# Editing a nanobody against PduH

The target was PduH, a protein from Streptococcus, and the sequence used may cover just one domain of it.

Target sequence: MTIQLSNKPKIIFYIPKDSETTVFDQVGFGIEEEGIPFEYIQAESVEDVVLTAHRASHESSLLVGIAANKHDIVLHYRNLPKEKYVYRIKQYDGVGNRELRLLGTNAARLVKGVPFNTSSIFDVTF

The binder was a 114-residue nanobody, numbered here sequentially along its chain.

Starting design: QVQLQESGGGLVQAGGSLRLSCAASGSISSFDTVGWYRQAPGKQREFVAISRGAIPFYAGSVKGRFTISRDNAKNTVYLQMNSLEPEDTAVYYCNVENRYDGYWGQGTQVTVSA

Here is the predicted structure of the unmutated complex.
Amino acid sequence: MTIQLSNKPKIIFYIPKDSETTVFDQVGFGIEEEGIPFEYIQAESVEDVVLTAHRASHESSLLVGIAANKHDIVLHYRNLPKEKYVYRIKQYDGVGNRELRLLGTNAARLVKGVPFNTSSIFDVTF
Amino acid sequence: QVQLQESGGGLVQAGGSLRLSCAASGSISSFDTVGWYRQAPGKQREFVAISRGAIPFYAGSVKGRFTISRDNAKNTVYLQMNSLEPEDTAVYYCNVENRYDGYWGQGTQVTVSA
């Protein structure tokens, strides 16, 4: 039982080392409003944002990972192939708060296994 | 603890349909994720379809043609395969898993002739 106390479930969200977390506040709000905890991890480099999100999903005990580089943000799920992300927002600095929050909402919904709230801004591979 | 057995494979002509079933030896209601994977000769096993709760995901090559579903009361996972192509020829494996456990079936052969 002791190991389970040290492995609290969280979505893992990789961000660039030099990024302020406030850039991603709306994503975080969407996750937390659905009742799911998450944690930022600052990474030296997020050049391959898709593979980094996939790594995050494997590090997450909730099986869901998010990563951002300077331009894009990716939602991934452990059980998908490395290159087949769930959702991607390209050029997120040009995207409104509603869509950023909705990405977070959908990350939490993926954890729960309940239907997504879709948006035309989300790029998909599946 | 849980054993999975696929059935419904076989030989079918291109354009045809098959429905694969994956019967579990026990309850599957505790497994959040169910899936189908396939392996063609000389290739690595590849993702075909998975369902995380109510959220389905499909490989691009099968989207629109294949449908994953499950019936918890019958402890069975299904893959409906329509408009089959020779490139769909493979051994198909079912999988169920949750945060802690995952189980695989032994596979069923699907052969699609031109």

The site on PduH combined a hydrophobic patch (Y77, L80, V86, L110, F116 and F126) with loops around L62, R78 and G113. All structures and binding outcomes described here were computed, not measured.

## The hydrophobic patch and the CDR3 edge

The first design made the edit F57Y in CDR2, where the binder's F57 lay against that whole patch. With it, binding was predicted to be far poorer. No reliable pose emerged, perhaps because the added hydroxyl was costly to bury among nonpolar side chains.

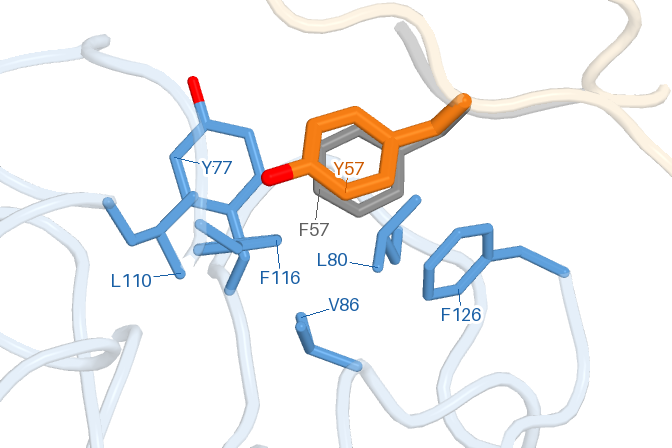
F57Y laid onto the earlier pose near target Y77, L80 and F116, with the old side chain gray, the new one orange and target residues blue. These views use one predicted model apiece and draw its polar contacts as dashes; the text goes by what most predictions agree on, which may be fewer bonds.

The binder was next altered by F57W+R99I, changing the same ring along with CDR3's R99, which hydrogen-bonded to target N7 and S61. Its predicted grip tightened, making this the best design so far. W57 kept the patch contacts except F116, while I99 rested against target S61 and L63. Extra nonpolar contact may have helped, though neither edit was tested alone.

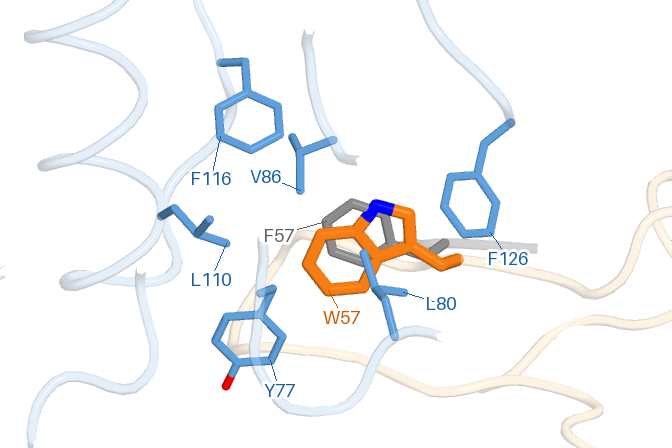
F57W among target Y77, L80, V86, L110, F116 and F126.

## CDR1 and CDR2 at the binding face

In D32G+R52Q, the outgoing D32 touched target L63, while R52 lay against Y77 and hydrogen-bonded to the backbone of L110 and V111. The model suggested that the pair greatly hindered recognition, and gave no dependable pose. Glutamine, shorter and uncharged, may have failed to replace arginine's bonds, but the glycine could also have contributed.

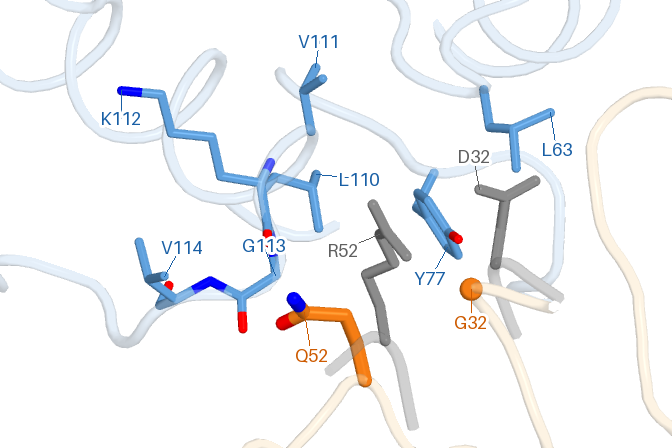
R52Q and D32G laid onto the earlier pose, near target L63, Y77, L110 and V111.

T33I replaced a CDR1 threonine that hydrogen-bonded to target Y77 and N79. Binding was likely to be better, and the edit was carried forward. I33 only grazed L63, Y77 and N79, but the binder's R52 gained a hydrogen bond to the backbone of target L62 and contacts with L110 and V111. Although a few other contacts were lost, the benefit may have come from this reseating.

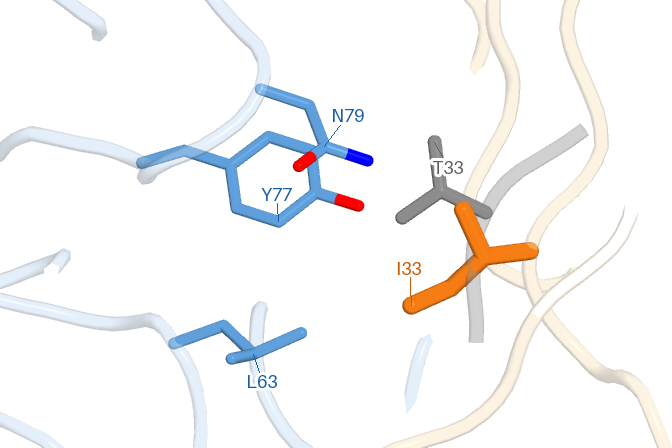
T33I beside target L63, Y77 and N79.

The binder was then altered by W57V, at a tryptophan now touching target Y77, L80, L110, F116 and F126. Its modelled grip loosened sharply, with no credible pose. Valine was probably too small to span the patch.

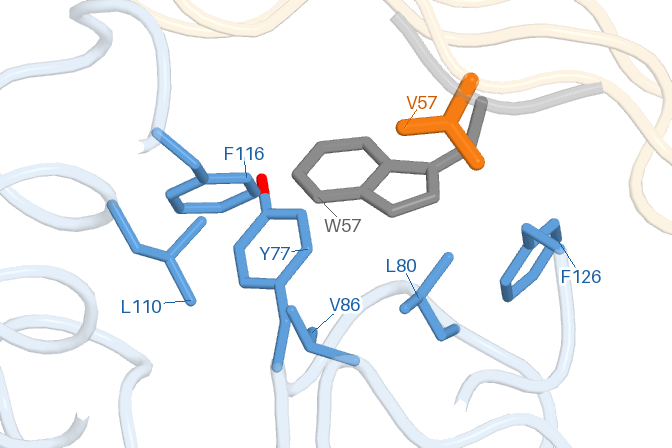
W57V laid onto the earlier pose, facing target Y77, L80, L110 and F126.

P56L+Y58I changed the residues flanking W57: P56 had no lasting target contact, and Y58 just brushed target F126. The model suggested enhanced recognition, so this became the best design so far. L56 and I58 were equally peripheral, while the binder's R52 lost touch with L110 and W57 with F116. The contacts did not explain the gain; a change in the loop's preferred shape was one possibility.

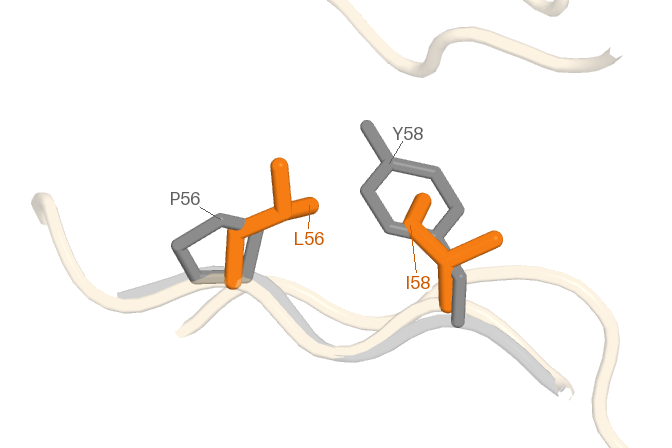
Y58I and P56L, with no target residue close enough to be drawn.

Next came D32E+I50Y, where D32 grazed target V111 and I50 sat against N79. Binding was expected to be much poorer, and no trustworthy pose was found. Both replacements were larger, so crowding was plausible, but their effects could not be separated.

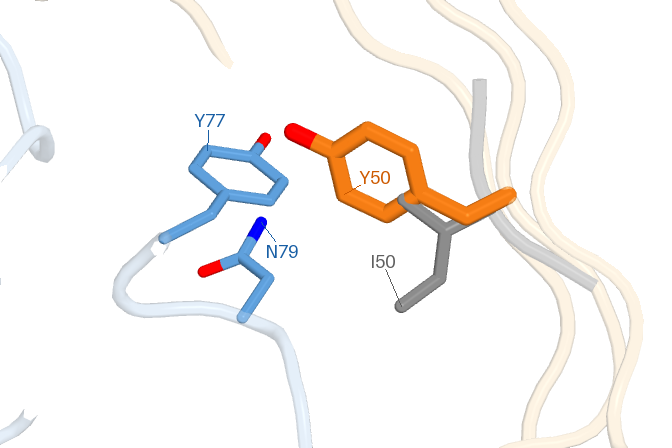
I50Y laid onto the earlier pose beside target Y77 and N79.

## The patch, the salt bridge and the residues between

The binder was altered by W57Y+E97D, where W57 met target Y77, L80, L110 and F126, and CDR3's E97 formed a salt bridge with R78. Its predicted grip became far looser. D97 kept the bridge, but Y57 no longer reached L110. Together with F57Y, this hinted that tyrosine suited the patch badly, though the shorter acid may have shared the blame.

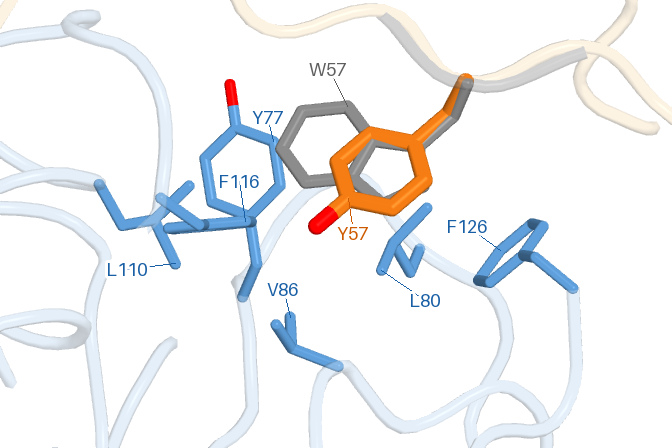
W57Y among target Y77, L80, V86, L110, F116 and F126.

I33V removed one carbon from a side chain that lightly touched target L63, Y77 and N79. The model suggested that this strongly hindered recognition. V33 still skimmed Y77 and N79 but missed L63. Isoleucine's reach may have helped seat the binder, although so faint a contact hardly explained so large a drop.

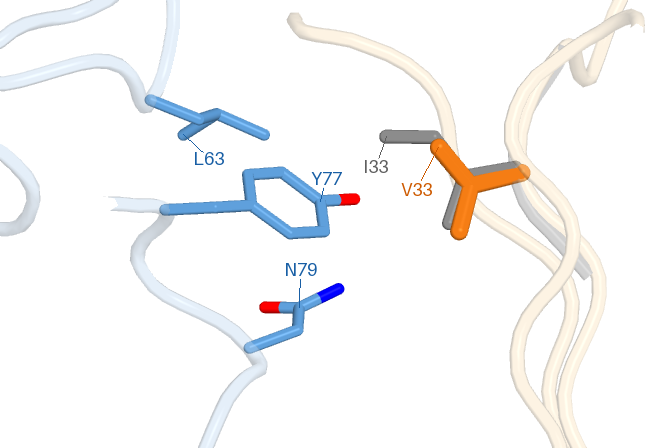
I33V near target L63, Y77 and N79.

E97L put a nonpolar residue in place of the glutamate paired with target R78. Predicted binding was far poorer. L97 still lay against R78, and the binder's I33 and I50 gained contacts while I99 lost target L62. The added packing apparently could not make up for the missing charge pair.

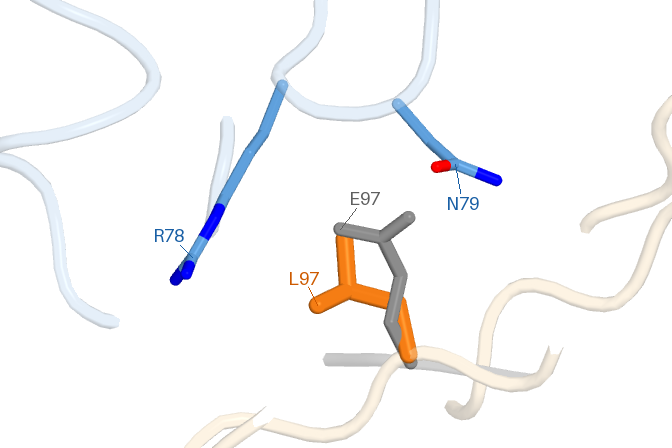
E97L near target R78 and N79, with the old binder laid onto the new pose.

The binder was altered by R52Y, at the arginine that hydrogen-bonded to the backbone of target L62 and V111 and leaned on Y77 and V111. Its computed grip weakened greatly, leaving no convincing pose. A rigid ring with one hydroxyl probably could not match arginine's flexible reach and multiple hydrogen-bond donors.

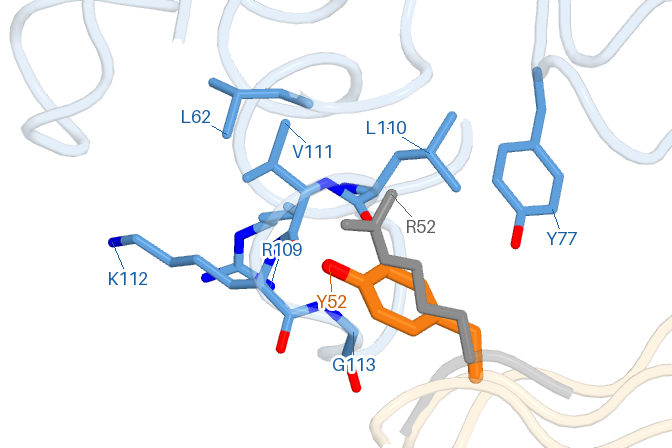
R52Y laid onto the earlier pose near target L62, Y77, L110 and V111.

I33F+W57L changed both the light contact with target L63, Y77 and N79 and the ring covering Y77, L80, L110 and F126. The model suggested severely hindered recognition and could not place the binder reliably. Leucine may have underfilled the patch, as valine seemed to, or phenylalanine may have crowded position 33.

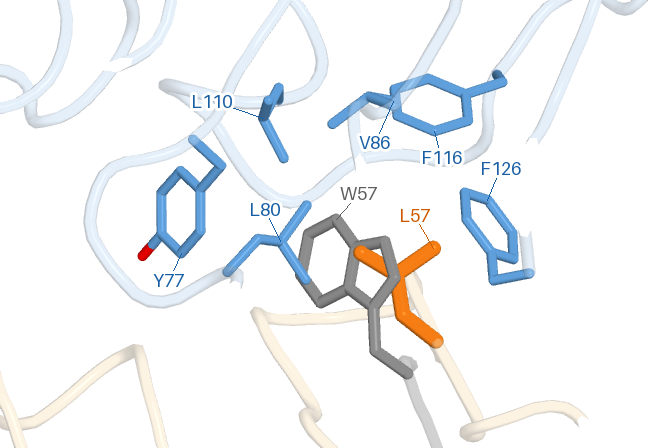
W57L facing target Y77, L80, L110 and F126.

E97P was another edit to the binder's partner for target R78. Binding was likely to be far poorer, and the pose was uncertain. Like leucine, proline could not form the salt bridge, and it may also have distorted the start of CDR3.

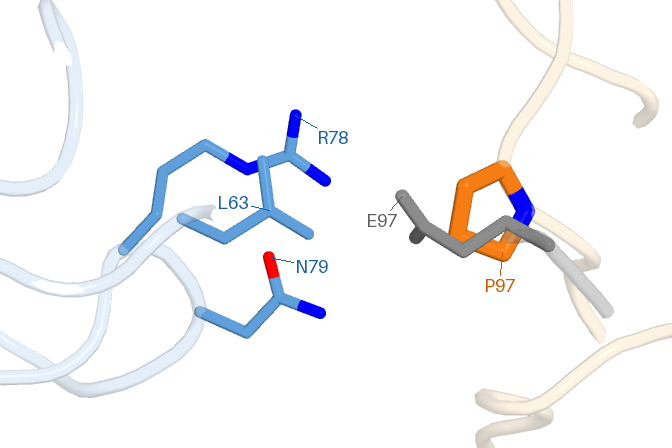
E97P laid onto the earlier pose near target L63, R78 and N79.

## The target loops around L62 and G113

The binder was altered by R52G, removing the side chain that linked target L62, Y77 and V111. Its predicted grip loosened drastically, with no well-defined pose. Since bulky tyrosine had also fared badly, arginine's bonds to the target backbone probably mattered more than size alone.

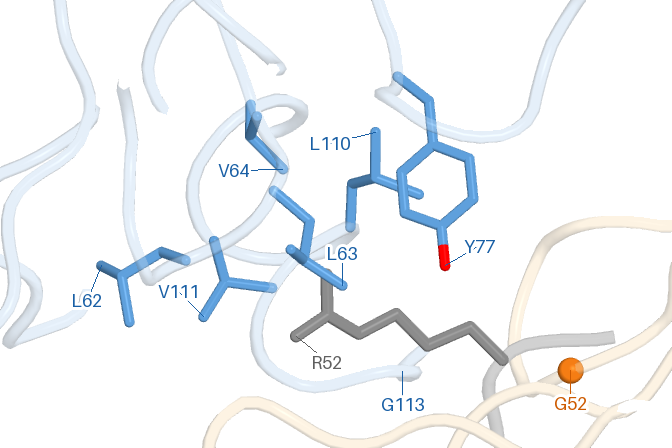
R52G near target L62, Y77, L110 and V111.

A54I+I99W enlarged two residues: A54, which touched target P115 and shared a backbone hydrogen bond with G113, and I99, which rested on L62. The model suggested that recognition was heavily impaired. Yet those contacts survived, I54 added target V114, and W57 regained V86 and F116. The contacts offered no explanation, a reminder that more of them need not mean better predicted binding.

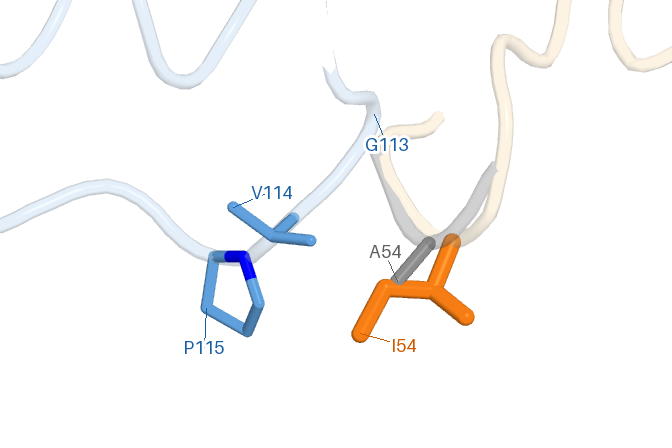
A54I beside target G113, V114 and P115.

I58H+I99Q put polar residues where I58 brushed target F126 and I99 met L62. Binding was expected to be poorer. H58 still brushed F126, while Q99 only skimmed P9, S61 and L62. Weaker nonpolar contact with L62 was a possible cause, but neither edit was isolated.

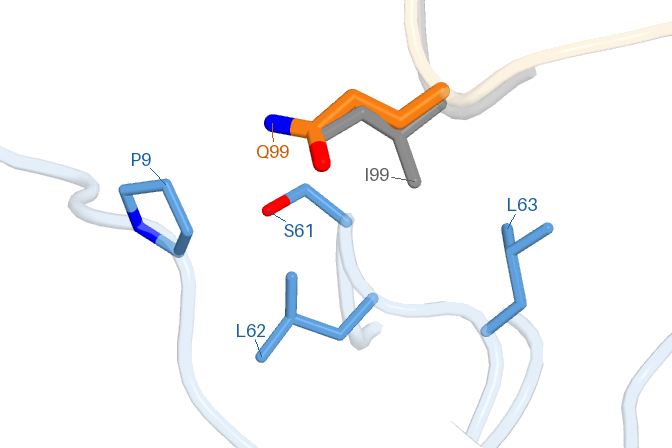
I99Q near target P9, S61, L62 and L63.

## What the target wants from a binder

The best design overall carried T33I+P56L+F57W+Y58I+R99I. It was predicted to bind far better than the starting design, and its interface was modelled with confidence.

Final design: QVQLQESGGGLVQAGGSLRLSCAASGSISSFDIVGWYRQAPGKQREFVAISRGAILWIAGSVKGRFTISRDNAKNTVYLQMNSLEPEDTAVYYCNVENIYDGYWGQGTQVTVSA

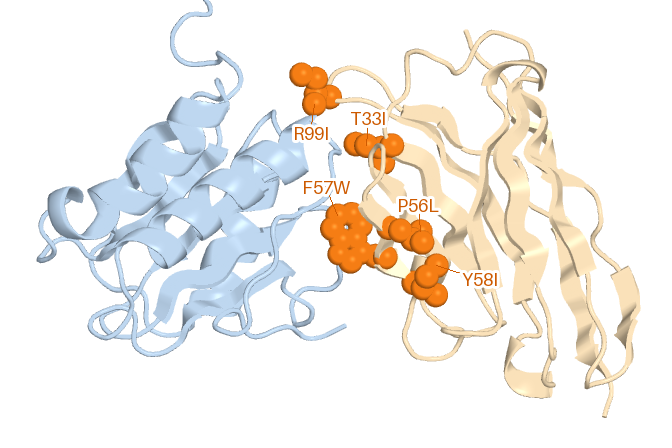
The final complex, with the target pale blue, the binder pale orange and side chains that differ from the start shown as orange spheres.

The predictions favored an interface carried by binder positions 57, 52 and 97. Position 57 called for a large aromatic without a hydroxyl, tryptophan in the best design, against target Y77, L80, L110 and F126. Position 52 called for arginine, reaching the backbone of target L62 and V111, and position 97 for glutamate opposite R78.

Around these, the predictions favored isoleucine at binder position 33 over threonine or valine. I99 against target L62, and L56 and I58 at the margin, were supported only as parts of paired edits. The binder's A54 and I55 held the target loop around G113, while F47 and I50 met P81 and N79, respectively; I55 and F47 were never varied.

The predictions argued against tyrosine or an aliphatic side chain at 57, replacing R52, and removing the charge at 97. Added bulk at 32, 33, 50, 54 or 99 also appeared in poorly faring designs, though always alongside a second edit.